Variants of a minibinder against a bacterial Rieske domain-containing protein

The target is a Rieske domain-containing protein from bacteria: MEEKTEFLYVAQEQDIPLNERLFIEINEQPIVIFNLGGKLFAIGDVCTHDNGPVGDGQVDGYEVVCPRHGARFDIRSGKATKSPAFRDVPSYQIKVEDGKIFIKI

The starting minibinder has this sequence: QRIELDITERIVRFSGATLIFIYIRNLNTGKLFLNALARDRRGRLRVRVHLFEPDEGERLRRVMMRELRRFRRANQ

This is the structural model for those sequences.
């Protein structure tokens, strides 16, 4: 039995300029996509410490900093990198095809 | 391997704000998508993605109307 997974169209490349971000919701799952140096990464927009949003946090290198208690997550992988968070956020596969951004859920 | 889409955009303007509906049909699977794109008051682009089976056109229209109402409420 094959699992039914597919890439979903979310935006055009120009909708996420260099070093900007896009906030999306798919099936009530909040996701943030970052353009870091020309490469796109998608992680869950939920800080695992307090379940509040994290995607508006400041970016420091490859990490996003949760503004409420300073938890950090690696944008490239979703890995929790600084307390008080110790659980990772989900990360999602992105494909760019013909200038269109797709995400696999 | 190539994802083939049929894409139509509709632009809605209300009270100085813009909402873009993107209607998508995946030509390989027949599935339908409705993306609602708008900037929030801080200027950040936000996208809500809705997926529909090929025979769910009525549900798509209802979801579109819900998104339109949400947009107008947020910008009144």
């Amino acid at each position: 039995m094959e699992e039914k997974t597919e890439f979903l169209y979310v935006a055009q490349e120009q909708d996420i300029p260099l070093n900007e971000r896009l906030f999306i919701e798919i099936n009530e799952q909040p996701i943030v996509i970052f353009n870091l140096g020309g490469k796109l990464f998608a992680i869950g927009d939920v800080c695992t410490h307090d379940n509040g949003p994290v995607g508006d946090g400041q970016v420091d290198g490859y990490e996003v900093v949760c503004p409420r208690h300073g938890a950090r997550f690696d944008i490239r992988s979703g890995k929790a990198t600084k307390s008080p968070a110790f659980r990772d956020v989900p990360s999602y596969q992105i494909k760019v095809e013909d200038g269109k951004i797709f995400i696999k859920i | 391997q190539r994802i083939e889409l049929d894409i139509t955009e509709r632009i809605v303007r209300f009270s100085g704000a813009t909402l873009i509906f993107i209607y998508i049909r995946n030509l390989n699977t027949g599935k339908l998508f409705l993306n609602a794109l708008a900037r929030d008051r801080r200027g950040r682009l936000r996208v809500r993605v809705h997926l529909f089976e090929p025979d769910e056109g009525e549900r798509l229209r209802r979801v579109m109307m819900r998104e339109l109402r949400r947009f107008r409420r947020a910008n009144q």

Every structure and outcome below is a prediction from a structural model, plausible but untested by experiment.

Round 1 makes the change L45F in the binder's fourth strand, and predicted binding is weaker than for the starting design. The binder's Leu45 rests against the target's Asp15 and Leu22, while its backbone hydrogen-bonds to that of target Phe23. Phenylalanine keeps the backbone bond and the Leu22 contact but loses Asp15, which suggests that a flat, rigid ring fits here less well than a branched aliphatic chain. The starting design remains the template, the best design so far, on which the next change is made.

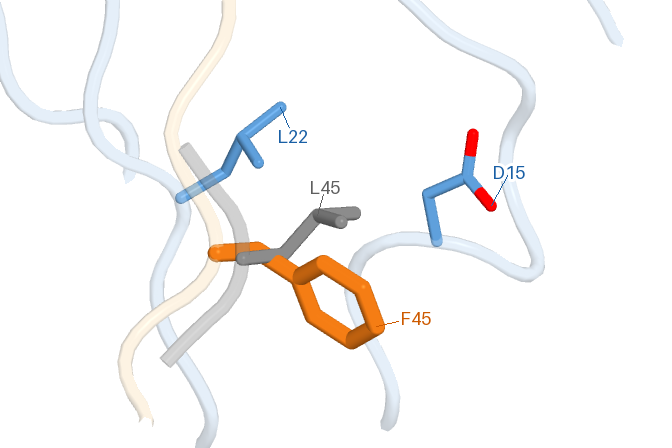
L45F beside target Asp15 and Leu22, with the old side chain in gray, the new one in orange and the target's residues in blue. Dashes in these pictures mark polar contacts in a single prediction; the description keeps to bonds found in a majority of the models.

Round 2 tries V49A, further along the same strand, and computed binding goes down sharply. In the template, Val49 lies against the target's Val10 and Ile26 and pairs its backbone with target Glu25. With alanine, the model cannot place the binder reliably. Alanine has the same backbone groups as valine, so the likely cause is the loss of the methyl groups that covered this hydrophobic spot, perhaps together with alanine's lower preference for strands.

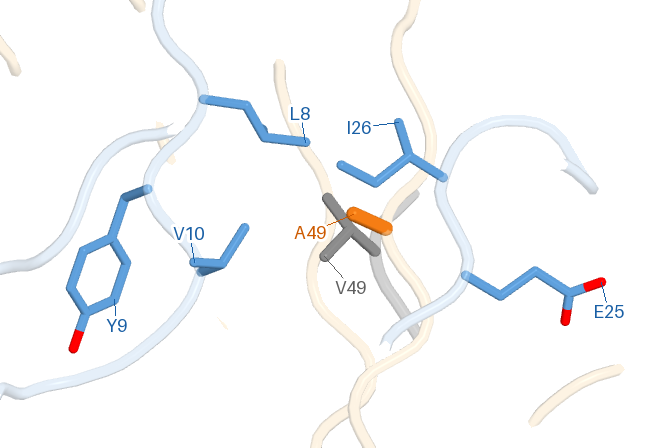
V49A with target Leu8, Tyr9, Val10, Glu25 and Ile26.

Round 3 combines I3K and R44T, and the variant scores far below the template. The binder's Ile3, in the loop at its N-terminus, had touched target Lys95, Glu97 and Phe102. Its Arg44, on the fourth strand, had touched target Phe23 and formed a salt bridge with target Asp56. Neither replacement holds a steady contact, and binder Leu5 and Ile7 lose their packing too. New links from binder Arg39 to target Asp15 and from binder Val49 to target Asn27 do not compensate. The N-terminal segment appears to let go, though the blame cannot be divided between the changes.

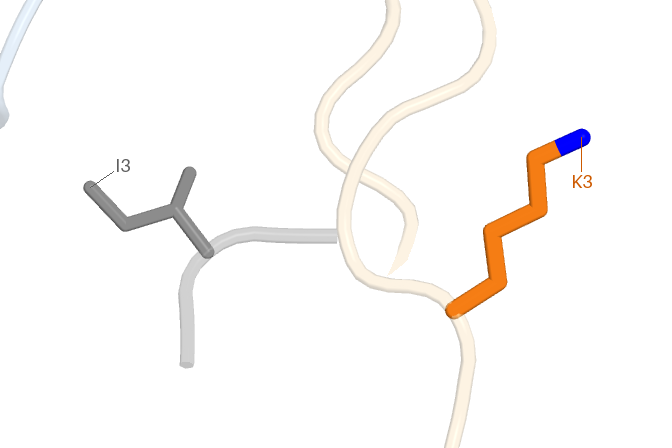
I3K, with the old binder laid onto the new pose and no target residue near enough to draw.

Round 4 pairs L5K with R48V, and the modelled interface deteriorates greatly. Leu5, on the binder's first strand, had lain against the rings of target Tyr9 and Phe102, whereas lysine finds no lasting partner. Binder Val48 still touches target Glu25 but cannot form the salt bridge that arginine made. The binder shifts, gaining links to target Asp15 and Asn27 while its Ile3, Ile7 and Ile24 lose packing contacts. A charge on an aromatic patch, the missing salt bridge or both could be responsible.

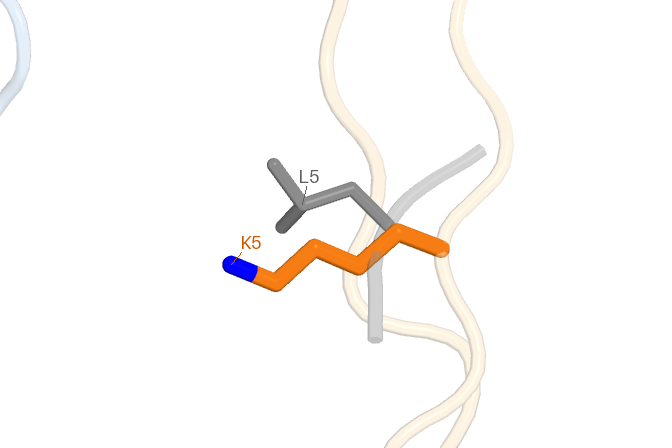
L5K, with the old binder superimposed on the new pose and no target residue within drawing distance.

Round 5 makes I3F alone, which is strongly disfavored by the calculation. The new ring keeps isoleucine's contacts with target Lys95, Glu97 and Phe102 and adds target Phe7, and the backbone hydrogen bond to Glu97 survives. Nearby, however, binder Leu5 comes away from target Tyr9. Making room for the ring may disturb its neighbor, but the contacts do not fully explain so large a drop.

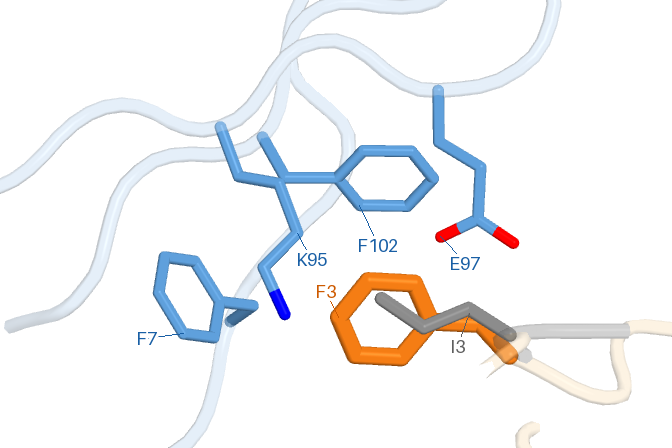
I3F among target Phe7, Lys95, Glu97 and Phe102.

Round 6 brings I3K together with V47A, and predicted binding is much weaker. The binder's Val47 sits in the middle of the fourth strand, its side chain against target Leu22 and Ile24 and its backbone bonded to target Phe23 and Glu25. The variant has no dependable bound arrangement. Trimming this valine plausibly removes hydrophobic support for the strand pairing, but I3K was also part of a large loss in round 3, so the effect of V47A alone is unknown.

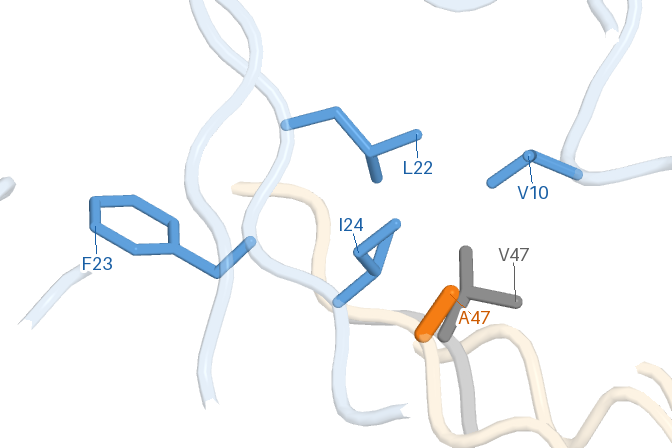
V47A with target Val10, Leu22, Phe23 and Ile24.

Round 7 tries R46T, and computed binding goes down. Arg46, also on the binder's fourth strand, lies against target Phe23, which threonine only grazes. Arginine offers a long aliphatic stem and a flat guanidinium group, both good partners for an aromatic ring. Threonine suits a strand but is probably too short to do this job.

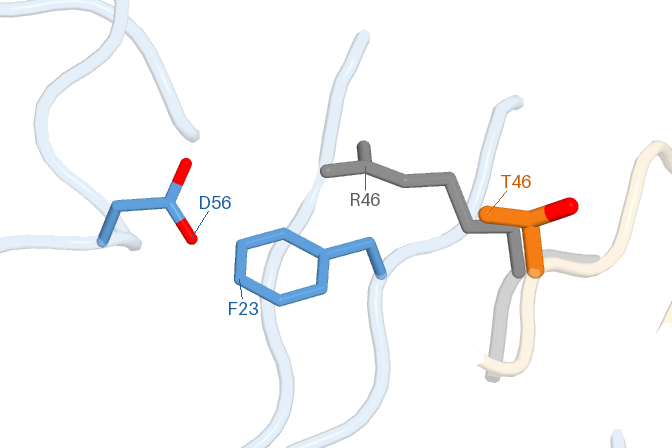
R46T near target Phe23 and Asp56.

Round 8 makes R44A, and the variant scores about level with the template. Alanine still touches target Phe23, but the salt bridge to target Asp56 disappears, as does the one between binder Arg48 and target Glu25. These charge pairs seem to contribute little, as is common where water competes for them. That hints, without proof, that the N-terminal lysines mattered more in rounds 3 and 4. The change is not kept.

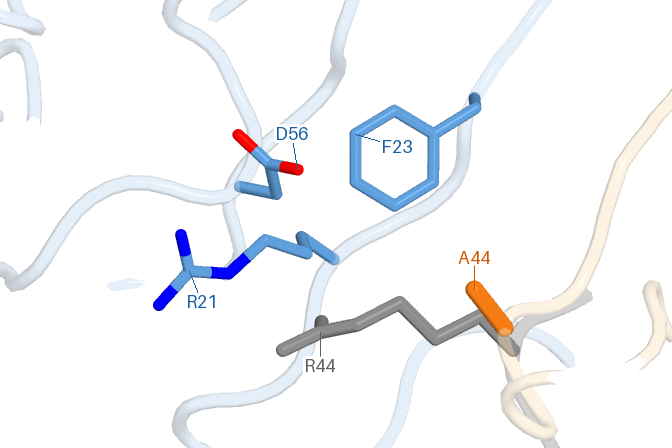
R44A with target Arg21, Phe23 and Asp56.

Round 9 introduces S15R and I22R, and predicted binding is stronger. Binder position 15, in a loop, has no steady contact with the target before or after. On the second strand, Ile22 had touched target Tyr9, and Arg22 now forms a salt bridge with target Asp15. Binder Ile7 also picks up Tyr9, and binder Asn35 gains a hydrogen bond to the backbone of target Val10. The contacts point to I22R, which reaches an acidic residue while Tyr9 stays covered, but neither change is tested alone. Both enter the new template.

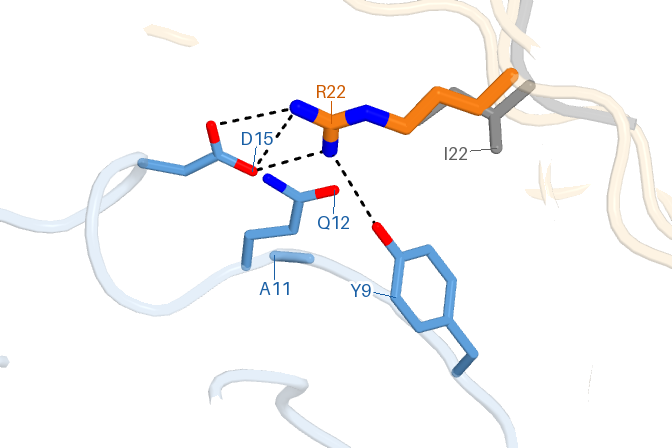
I22R with target Tyr9, Ala11, Gln12 and Asp15.

Round 10 applies I3A to this template, and computed binding is essentially unchanged. Here the binder's Ile3 touches target Phe102 and makes a backbone hydrogen bond to target Glu97, and alanine preserves both. In this background, then, position 3 does not seem to need a large side chain. The template keeps isoleucine.

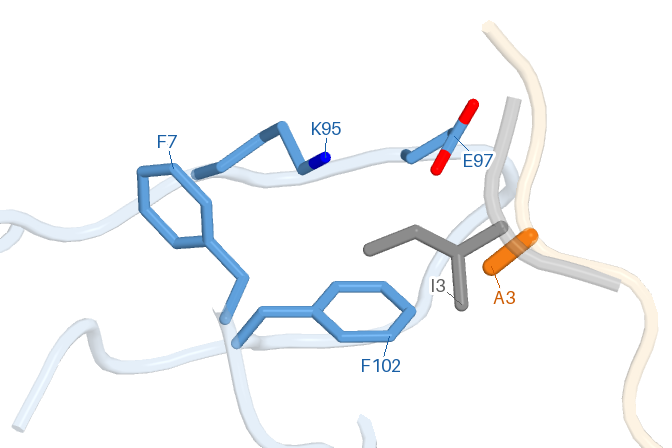
I3A beside target Phe7, Lys95, Glu97 and Phe102.

Round 11 tries V49L, which scores far below the template. Leucine retains the backbone pairing with target Glu25 and the contact with target Ile26, and it also reaches target Leu8, so the contacts do not account for the loss. Since both the smaller alanine and the larger leucine fare badly, a reasonable inference is that the site is matched to valine's size and to its beta-branched shape, which favors an extended strand.

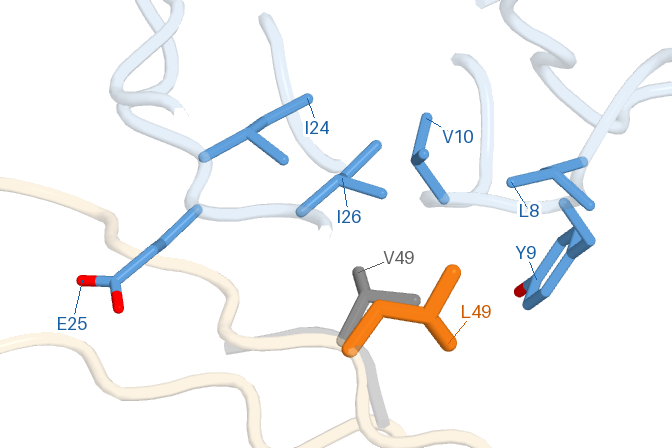
V49L with target Leu8, Tyr9, Val10, Ile24, Glu25 and Ile26.

Round 12 makes R46I, and the modelled interface deteriorates severely. In the current template, Arg46 both lies on target Phe23 and forms a salt bridge with target Asp56. With isoleucine, the binder's placement is too uncertain for contacts to be read. Threonine and isoleucine are both shorter, uncharged and beta-branched, so this position probably depends on arginine's reach, its charge or both, and hydrophobicity is no substitute.

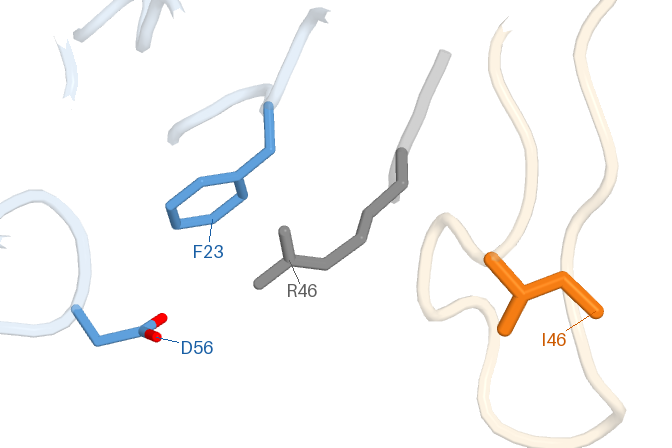
R46I near target Phe23 and Asp56, with the variant laid onto the earlier design's pose.

Round 13 tries K31R on the binder's third strand, and predicted binding stays about the same. Lys31 has no steady partner in this template. Arginine forms a salt bridge with target Glu6 but also approaches the like charge of target Lys4. Elsewhere, binder Arg39 replaces Arg22 as the partner of target Asp15, and binder Ile3 and Val47 gain contacts while Ile7 and Asn35 lose some. The gains and losses appear to cancel, and lysine stays.

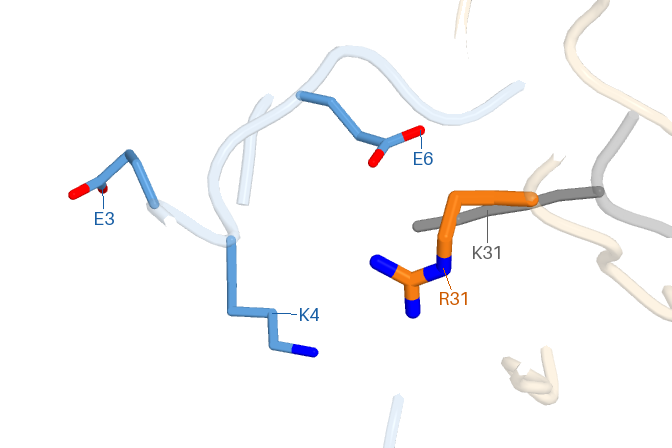
K31R with target Glu3, Lys4 and Glu6.

Round 14 combines I3L with L37E, and the pair is heavily disfavored by the calculation. In the template, Ile3 touches target Phe102, and Leu37, on the third strand, just brushes target Asp15. The model finds no trustworthy complex for the variant. A glutamate at position 37 would be expected to repel Asp15, making it a likelier cause than the conservative I3L. Position 3 has proved sensitive before, however, and the changes are not separated.

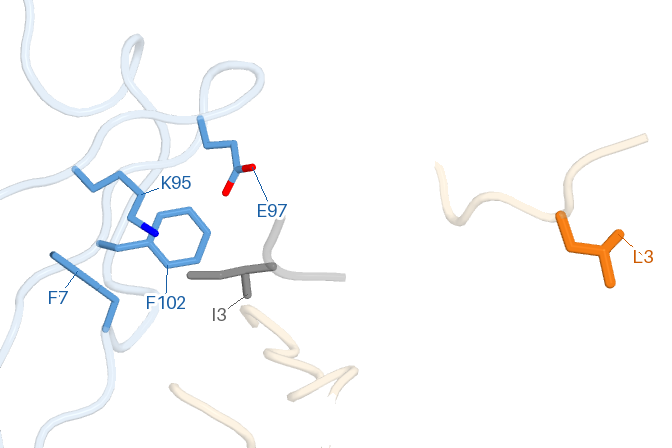
I3L with target Phe7, Lys95, Glu97 and Phe102, the variant superimposed on the earlier design's pose.

Round 15 makes R42Y, in the loop before the binder's fourth strand, and computed binding goes up. Arg42 has only a glancing contact with target Asp56 in this template, and tyrosine has no steady contact at all. Direct contacts therefore do not explain the gain, although an effect on the loop's own shape is possible. Tyr42 is carried forward.

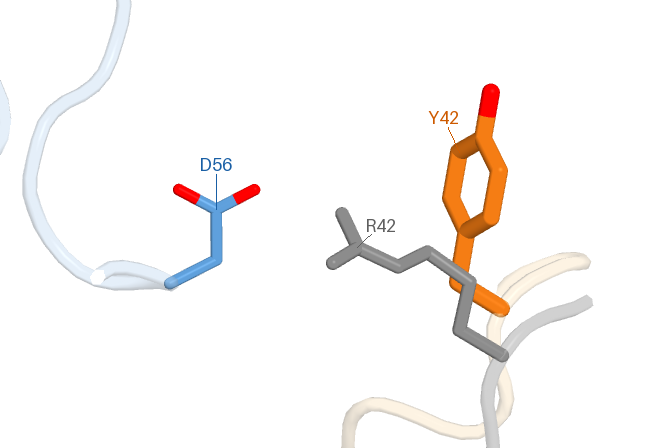
R42Y and target Asp56.

Round 16 tries F33I on the third strand, and the variant scores above the template. The binder's Phe33 had rested on target Leu8, while isoleucine only skims target Tyr9. The gain thus comes with less direct contact. A smaller, beta-branched residue might steady the strand or let its neighbors settle, but the contacts do not show this. Ile33 joins the template.

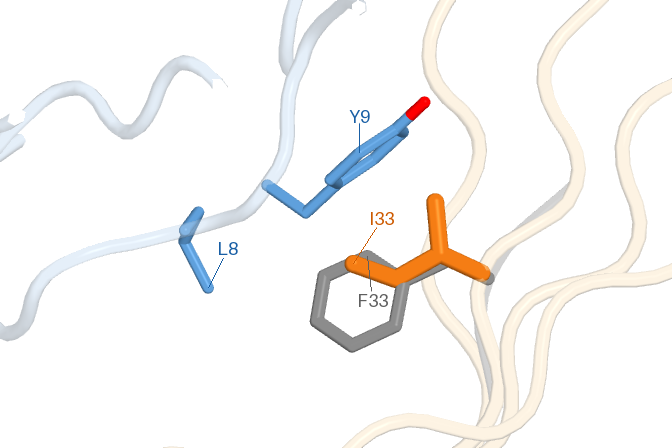
F33I beside target Leu8 and Tyr9.

Round 17 pairs I3Y with R44W, and the calculation has no clear preference between variant and template. Binder Tyr3 keeps the contact with target Phe102 and adds target Phe7. Binder Trp44 gives up the salt bridge to target Asp56, but still touches that residue and Phe23 and also reaches target Arg21. The added aromatic surface brings no net benefit, whether because both changes are neutral or because they offset each other. Neither is kept.

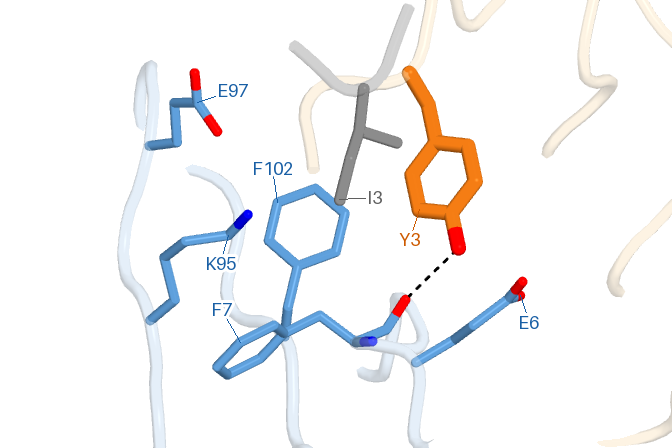
I3Y with target Glu6, Phe7, Lys95, Glu97 and Phe102.

The best design overall is the template from round 16, which carries S15R, I22R, F33I and R42Y, and its predicted binding is far stronger than that of the starting design. Its sequence is: QRIELDITERIVRFRGATLIFRYIRNLNTGKLILNALARDRYGRLRVRVHLFEPDEGERLRRVMMRELRRFRRANQ

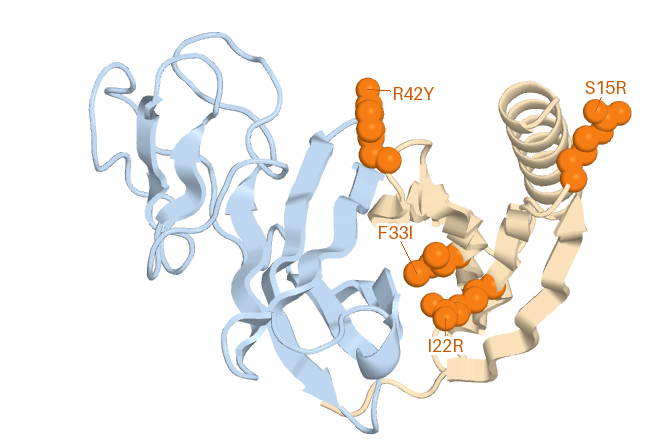
The whole final complex, with the target in pale blue, the binder in pale orange and the side chains that differ from the start as orange spheres.

The predictions favor a binder whose fourth strand pairs with the target's strand at Phe23 and Glu25, through the backbones of binder positions 45, 47 and 49. In the confidently modelled final complex, binder Leu45 and Val47 cover target Leu22, and binder Val49 covers target Ile26. These positions seem to need aliphatic side chains of a particular size: leucine is preferred to phenylalanine at 45, and valine is much preferred to alanine or leucine at 49. On the strand's other face, position 46 favors arginine, which reaches target Phe23 and Asp56, over threonine or isoleucine. The salt bridges from binder positions 44 and 48 look more dispensable.

A second patch has binder Ile3, Leu5, Ile7 and Ile24 covering the surface formed by target Tyr9, Lys100 and Phe102, and the calculation favors designs that keep it nonpolar. Position 3 accepts isoleucine or alanine, while no variant with an aromatic ring there comes out ahead. Near target Asp15, the favored designs offer a positive charge through Arg22, which arrives together with binder Arg15. Isoleucine at 33 and tyrosine at 42 are also favored, for reasons the contacts leave open. On the less direct evidence of paired changes, the predictions argue against lysine at 3 or 5, alanine at 47 and an acidic residue at 37, next to the target's Asp15.